Student: The target is a Barstar (barnase inhibitor) domain-containing protein from a Flavobacteriales bacterium.

Target sequence: MIPQVYFYFDSNNIYNQLIKNQKEFFECADKGSEFVCFVNVSNIEDLKSFIKYLKEEINLNMGEIGELTSEIWDGYGFDELEPHFGEETSEKIIDESWAYLYDLFPN

Starting binder: MNPAEARLLHILLSYVYVNEMALRRGERLSRRARGQFRRHMEAARHFFGIPTPDEAVAAYRRIQAEAR

Modelled complex:
């Protein structure tokens, strides 16, 4: 199976937008008290593509995307990636996705 | 600053604060914590103009004091 990272969130608005604009590289579920989104990551481009999708198709702003990206890395993302890619590649995937966020939101 | 930017700032500062306090106590950061610390400091600098861990700690303390 393709490795997945996931994040929890509680915004009905974001959830509705993700369902309305569903793509094959992620899936979301309603867990009752919160929502969860699973994102397929077979390489760094998949994570970058998801971040780009959030900005361009869901129209999330820098704060919203930054909040979600931080959740991916610090709660579970590294732990989900490391068994599949190893430490060095997993850290590179995470580092490059943060760097990509700066490209999308230049100061 | 819009509400989402404020939430992001709070997240960035809280992660920097926790790890900076651990370093001040003489603790060693795990691999994940070192990466987390670096990435959150970089974002704080890029998006919010906060250049150092000392300034991040001060900003975090100010936010916590205002929330009381």
């Amino acid at each position: 199976m393709i490795p997945q990272v996931y994040f929890y969130f509680d915004s009905n608005n974001i959830y509705n937008q993700l369902i309305k604009n569903q793509k094959e590289f992620f899936e979301c579920a309603d867990k009752g008290s919160e929502f969860v989104c699973f994102v397929n990551v077979s390489n760094i481009e998949d994570l970058k593509s998801f971040i780009k999708y959030l900005k361009e198709e869901i129209n999330l702003n820098m704060g919203e995307i930054g909040e979600l990206t931080s959740e991916i890395w610090d709660g579970y993302g590294f732990d989900e990636l490391e068994p599949h890619f190893g430490e060095e590649t997993s850290e590179k995937i995470i580092d490059e996705s943060w760097a990509y966020l700066y490209d999308l939101f230049p100061n | 600053m819009n509400p989402a930017e404020a939430r992001l700032l709070h997240i960035l500062l809280s992660y920097v604060y926790v790890n900076e306090m651990a370093l001040r106590r003489g603790e060693r950061l795990s691999r994940r914590a070192r990466g987390q610390f670096r990435r959150h400091m970089e974002a704080a600098r890029h998006f919010f103009g906060i250049p150092t861990p000392d300034e991040a700690v001060a900003a975090y303390r100010r936010i916590q004091a205002e929330a009381r």

Tutor: Every structure here is computed, and every verdict on binding comes from a predicted score for the interface, not a measurement.

Student: The first mutant is H46->Y, in the binder's second helix. H46 rests against the target's Y102, P106 and N107 and hydrogen-bonds to the backbone of F105. What happens?

Tutor: It is predicted to improve binding and becomes the working design. Y46 keeps those packing partners and now hydrogen-bonds to the backbone of target Y102 and N107. Its longer ring and hydroxyl probably reach better across this junction of helix and loop.

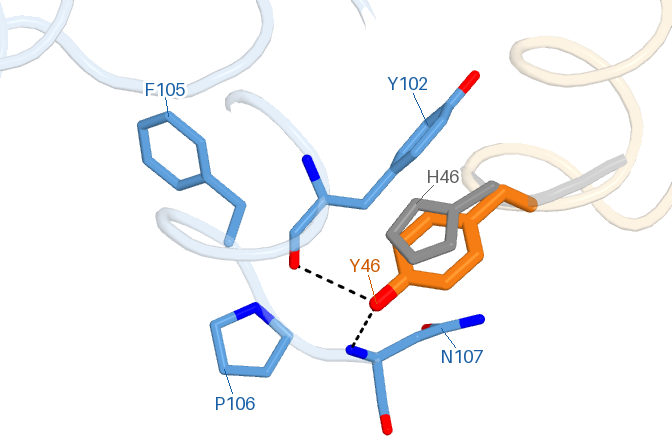
H46->Y, with the old side chain gray, the new one orange, and target Y102, F105, P106 and N107 blue. Here and below, any dashes link polar atoms that lie close in one sampled model; the description keeps to bonds found in a majority of the models.

Student: In the first helix, Y15 only grazes target D74. What about Y15->R?

Tutor: Predicted binding is unchanged, so Y15 stays. The arginine forms a salt bridge with D74, but the cost of taking water from both charges may cancel the gain.

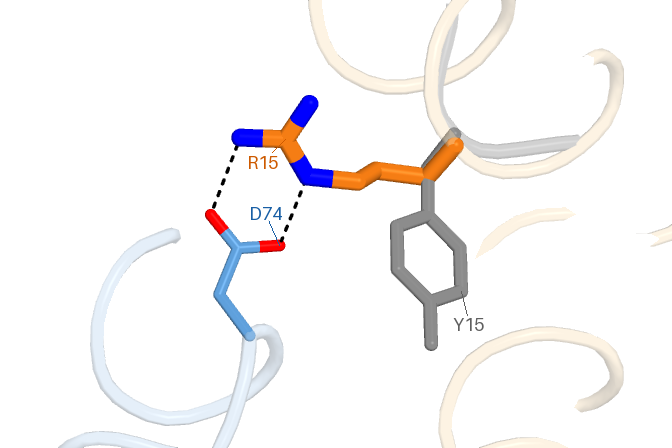
Y15->R beside target D74.

Student: H40, in the second helix, lies against target D74 and W98. How does H40->D fare?

Tutor: It is far inferior by the score, and the binder can no longer be placed reliably. Aspartate removes a ring from beside W98 and puts a negative charge near D74, both plausible penalties.

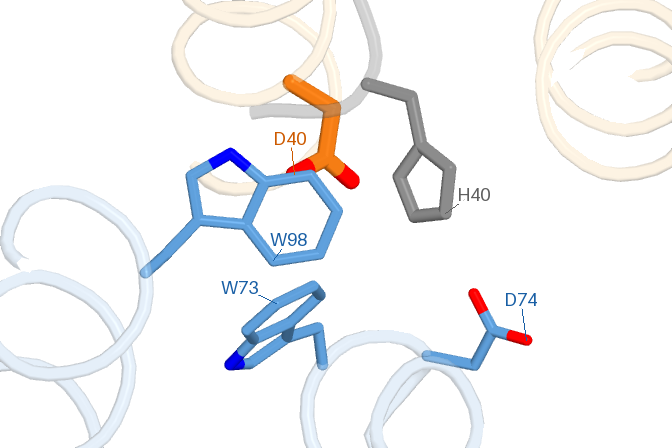
H40->D laid onto the earlier pose, with target W73, D74 and W98.

Student: And Q36->H/R39->F, on the same helix? Q36 hydrogen-bonds to the backbone of target D74. R39 forms salt bridges with target E91 and D95 and lies along I94 and W98.

Tutor: Predicted binding is greatly reduced, with no trustworthy arrangement of the complex. Losing the arginine's salt bridges is a likely cause, though the two mutations cannot be judged separately.

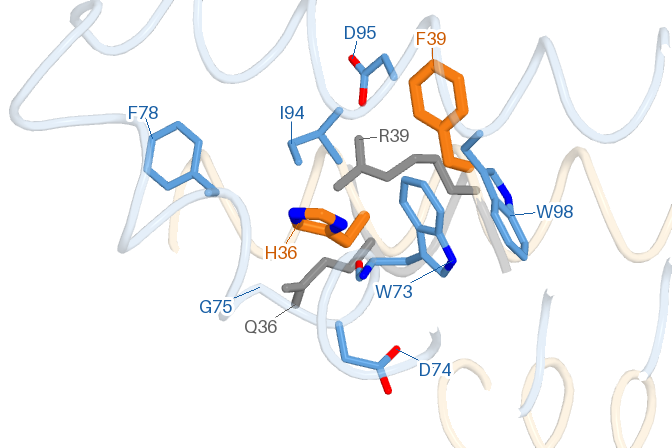
Q36->H/R39->F among target W73, D74, G75, F78, I94, D95 and W98.

Student: R7, in the first helix, makes a salt bridge with target E67. What does R7->N do?

Tutor: It is predicted to impair binding, so R7 remains. Asparagine still touches E67 and hydrogen-bonds to it, but a neutral amide seems a poor substitute for an opposite charge.

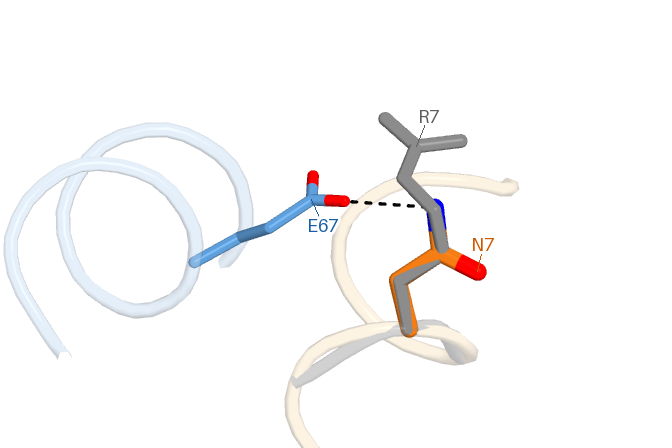
R7->N beside target E67.

Student: Nearby, binder A4 sits against target G63 and E64. What if it changes along with that arginine, in A4->V/R7->Y?

Tutor: This mutant is far inferior by the score, and its placement is uncertain. Tyrosine gives up the charge pairing with E67, and branched valine may crowd the target helix. Either or both could be responsible.

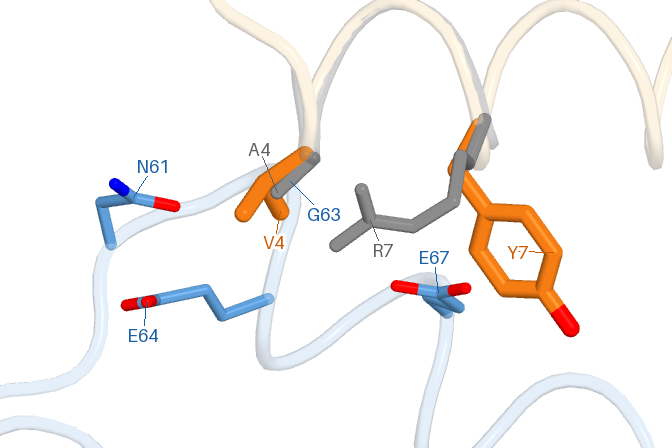
A4->V/R7->Y superimposed on the earlier pose, with target N61, G63, E64 and E67.

Student: R31, in the second helix, forms a salt bridge with target E87. How about R31->H?

Tutor: Predicted binding is about the same, and the working design keeps R31. Histidine trades that bridge for a hydrogen bond to target E91, which suggests that the E87 pairing is dispensable.

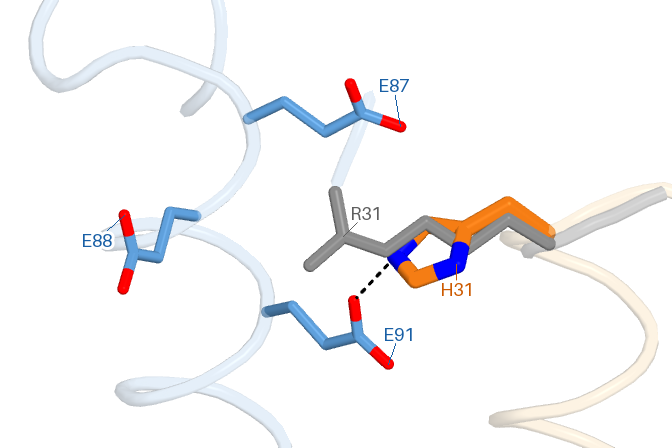
R31->H near target E87, E88 and E91.

Student: Farther along that helix, F47 nestles among target M62, L101, Y102 and F105. What comes of F47->L?

Tutor: The mutation is predicted to impair binding severely, leaving no dependable model of the contacts. Leucine is also hydrophobic, but it probably cannot fill this pocket as the larger, flat ring does.

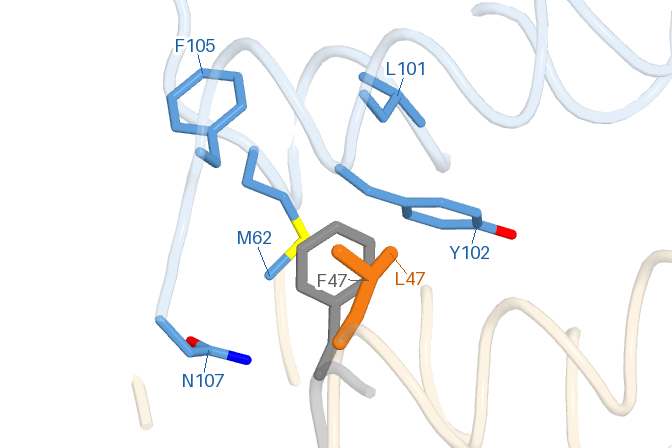
F47->L among target M62, L101, Y102, F105 and N107.

Student: What about E42->N/Y46->L? Binder E42 just brushes target Y102, while Y46 has its packing and hydrogen bonds around Y102 and N107.

Tutor: Predicted binding is sharply reduced, and how the chains meet is unclear. Leucine has neither the ring nor the hydrogen-bonding side chain that histidine and tyrosine offer. That may explain it, although E42->N could contribute.

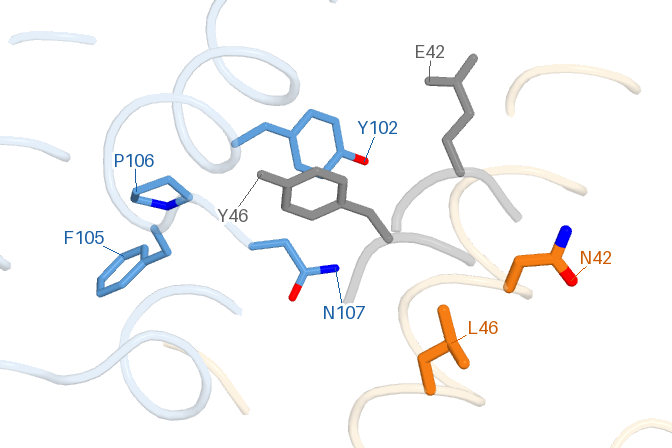
E42->N/Y46->L laid onto the earlier pose, with target Y102, F105, P106 and N107.

Student: I11, in the first helix, leans on target E67. What does I11->E give?

Tutor: A design far inferior by the score, with no reliable docking. A negative charge replaces a nonpolar contact next to an acidic residue, so repulsion is a reasonable inference.

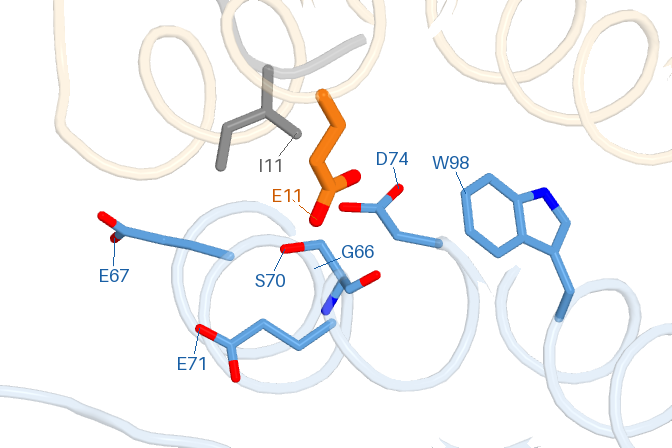
I11->E superimposed on the earlier pose, with target G66, E67, S70, E71, D74 and W98.

Student: In the second helix, R32 touches target F78 and forms a salt bridge with D79, and E42 lightly contacts target Y102. How does R32->M/E42->Q do?

Tutor: Predicted binding is reduced, so neither mutation is kept. M32 lies against target G75 and F78 but cannot pair with D79, while Q42 still only skims Y102. The lost bridge looks the likelier cause, though it is not tested alone.

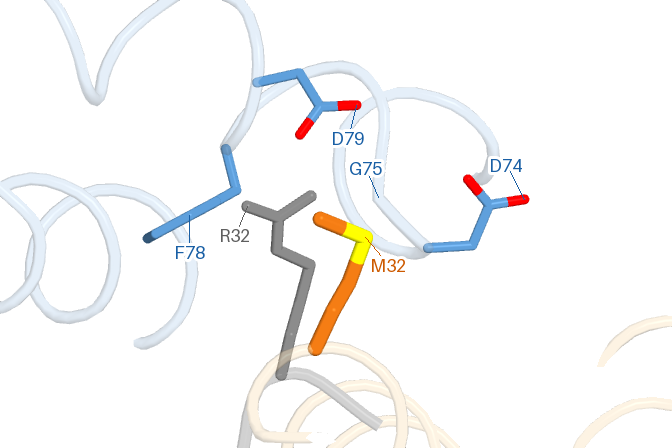
R32->M near target D74, G75, F78 and D79.

Student: L8, in the first helix, covers target G63 and G66. What happens with L8->Y?

Tutor: It is superior by the score, and Y8 joins Y46 in the working design. The tyrosine keeps both glycine contacts and adds target M62, which binder F48 now touches too. Glycines lack side chains, so they probably leave a shallow surface that suits a broad ring.

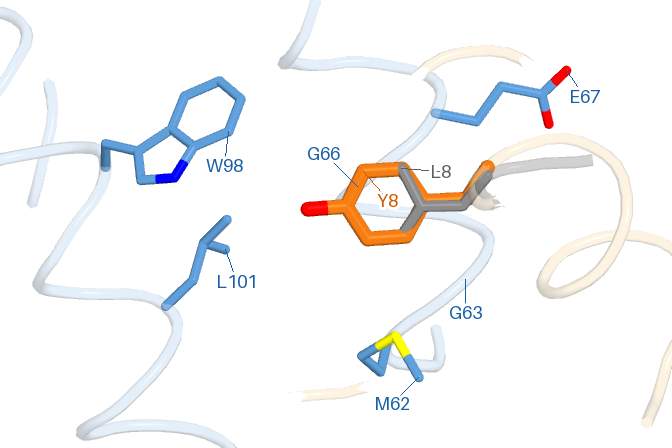
L8->Y with target M62, G63, G66, E67, W98 and L101.

Student: Binder R7 still pairs with target E67. What about R7->E?

Tutor: That is inferior by the score to the new working design. E7 still touches E67, bringing like charges together. Along with the asparagine mutant, this points to a preference for positive charge here.

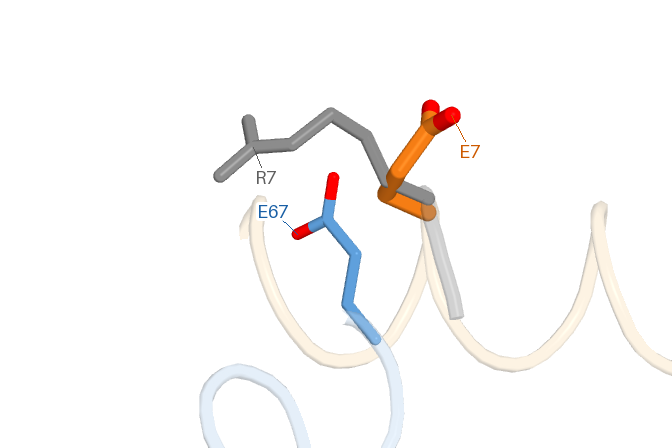
R7->E beside target E67.

Student: And F47->A, where the binder's ring meets target M62, L101, Y102 and F105?

Tutor: Predicted binding is drastically reduced, and no convincing complex emerges. Alanine would leave most of the pocket empty. Both smaller replacements suggest that this site needs the bulk or shape of the ring.

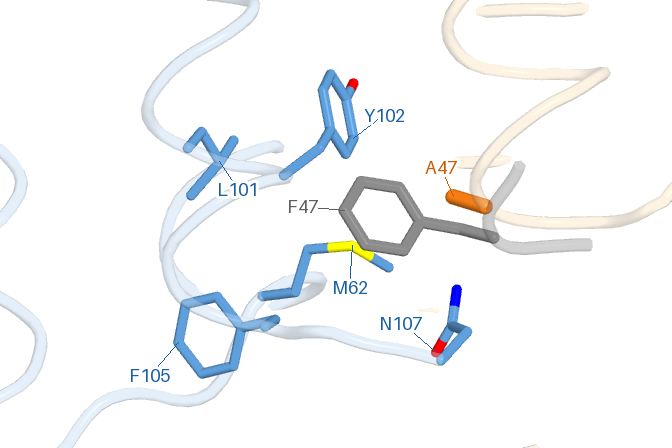
F47->A among target M62, L101, Y102, F105 and N107.

Student: L12, in the first helix, rests against target W98. How does L12->F turn out?

Tutor: It is predicted to impair binding greatly, so L12 stays. The placement is too uncertain for contacts to explain why, but there may be no room for a larger, stiffer side chain beside W98.

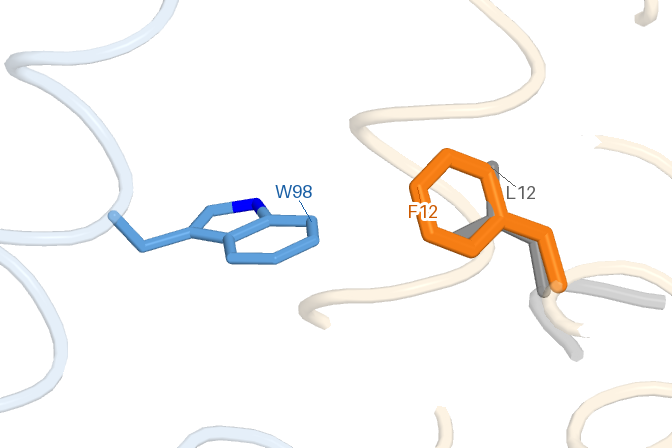
L12->F beside target W98.

Student: What of R31->N/G35->A, in the second helix? In the working design, R31 forms salt bridges with target E82, E87 and E91, and G35 scarcely reaches E91.

Tutor: Predicted binding is improved, and both mutations are kept. N31 has no consistent target contact, and A35 still only grazes E91. Binder Q36 shifts its hydrogen bond from the backbone of target D74 to its side chain, binder H40 gains one to D74, and binder R38 loses its bridge to E91. These contacts do not clearly explain the gain. Alanine may steady the helix better than glycine, but neither mutation can be credited alone.

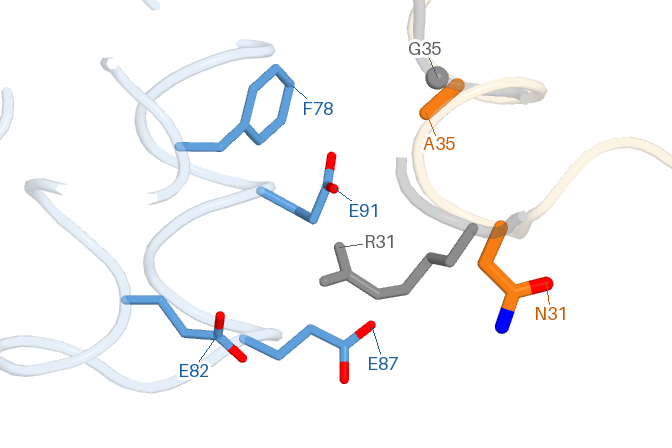
R31->N/G35->A near target F78, E82, E87 and E91.

Student: Which design is best overall?

Tutor: The one carrying L8->Y/R31->N/G35->A/H46->Y. It is far superior to the start by the score, and its interface is predicted with confidence.

Final binder: MNPAEARYLHILLSYVYVNEMALRRGERLSNRARAQFRRHMEAARYFFGIPTPDEAVAAYRRIQAEAR

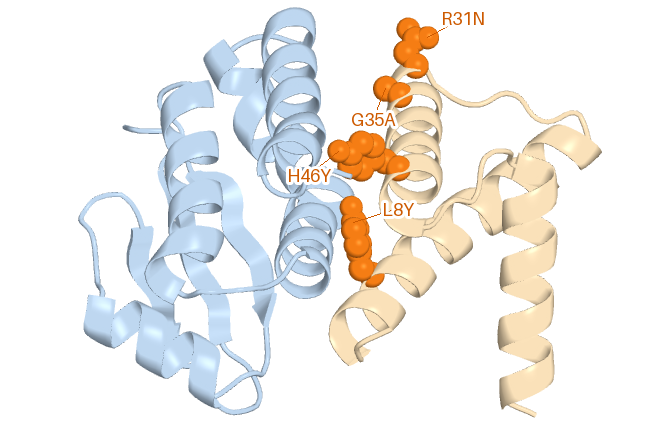
The whole final complex, with the target pale blue, the binder pale orange, and side chains that differ from the start as orange spheres.

Student: So what does this target want from a binder?

Tutor: The predictions favor well-fitted rings at three binder positions: phenylalanine at 47, among target M62, L101, Y102 and F105; tyrosine at 46, hydrogen-bonding to the backbone of target Y102 and N107; and tyrosine at 8, over target M62, G63 and G66. Beside target W98, they favor leucine at 12 and histidine at 40, which also reaches target D74. Nonpolar isoleucine suits position 11.

They also favor arginine at 7, facing target E67. Arginines at 32, facing target D79, and at 39, facing target E91 and D95, probably matter too, though that evidence comes from double mutants. Not every salt bridge counts: adding one at 15 leaves predicted binding unchanged, and the best design does without those at 31, pairing asparagine there with alanine at 35.

The predictions argue against acidic side chains at 7, 11 and 40, a smaller residue at 47, and phenylalanine at 12.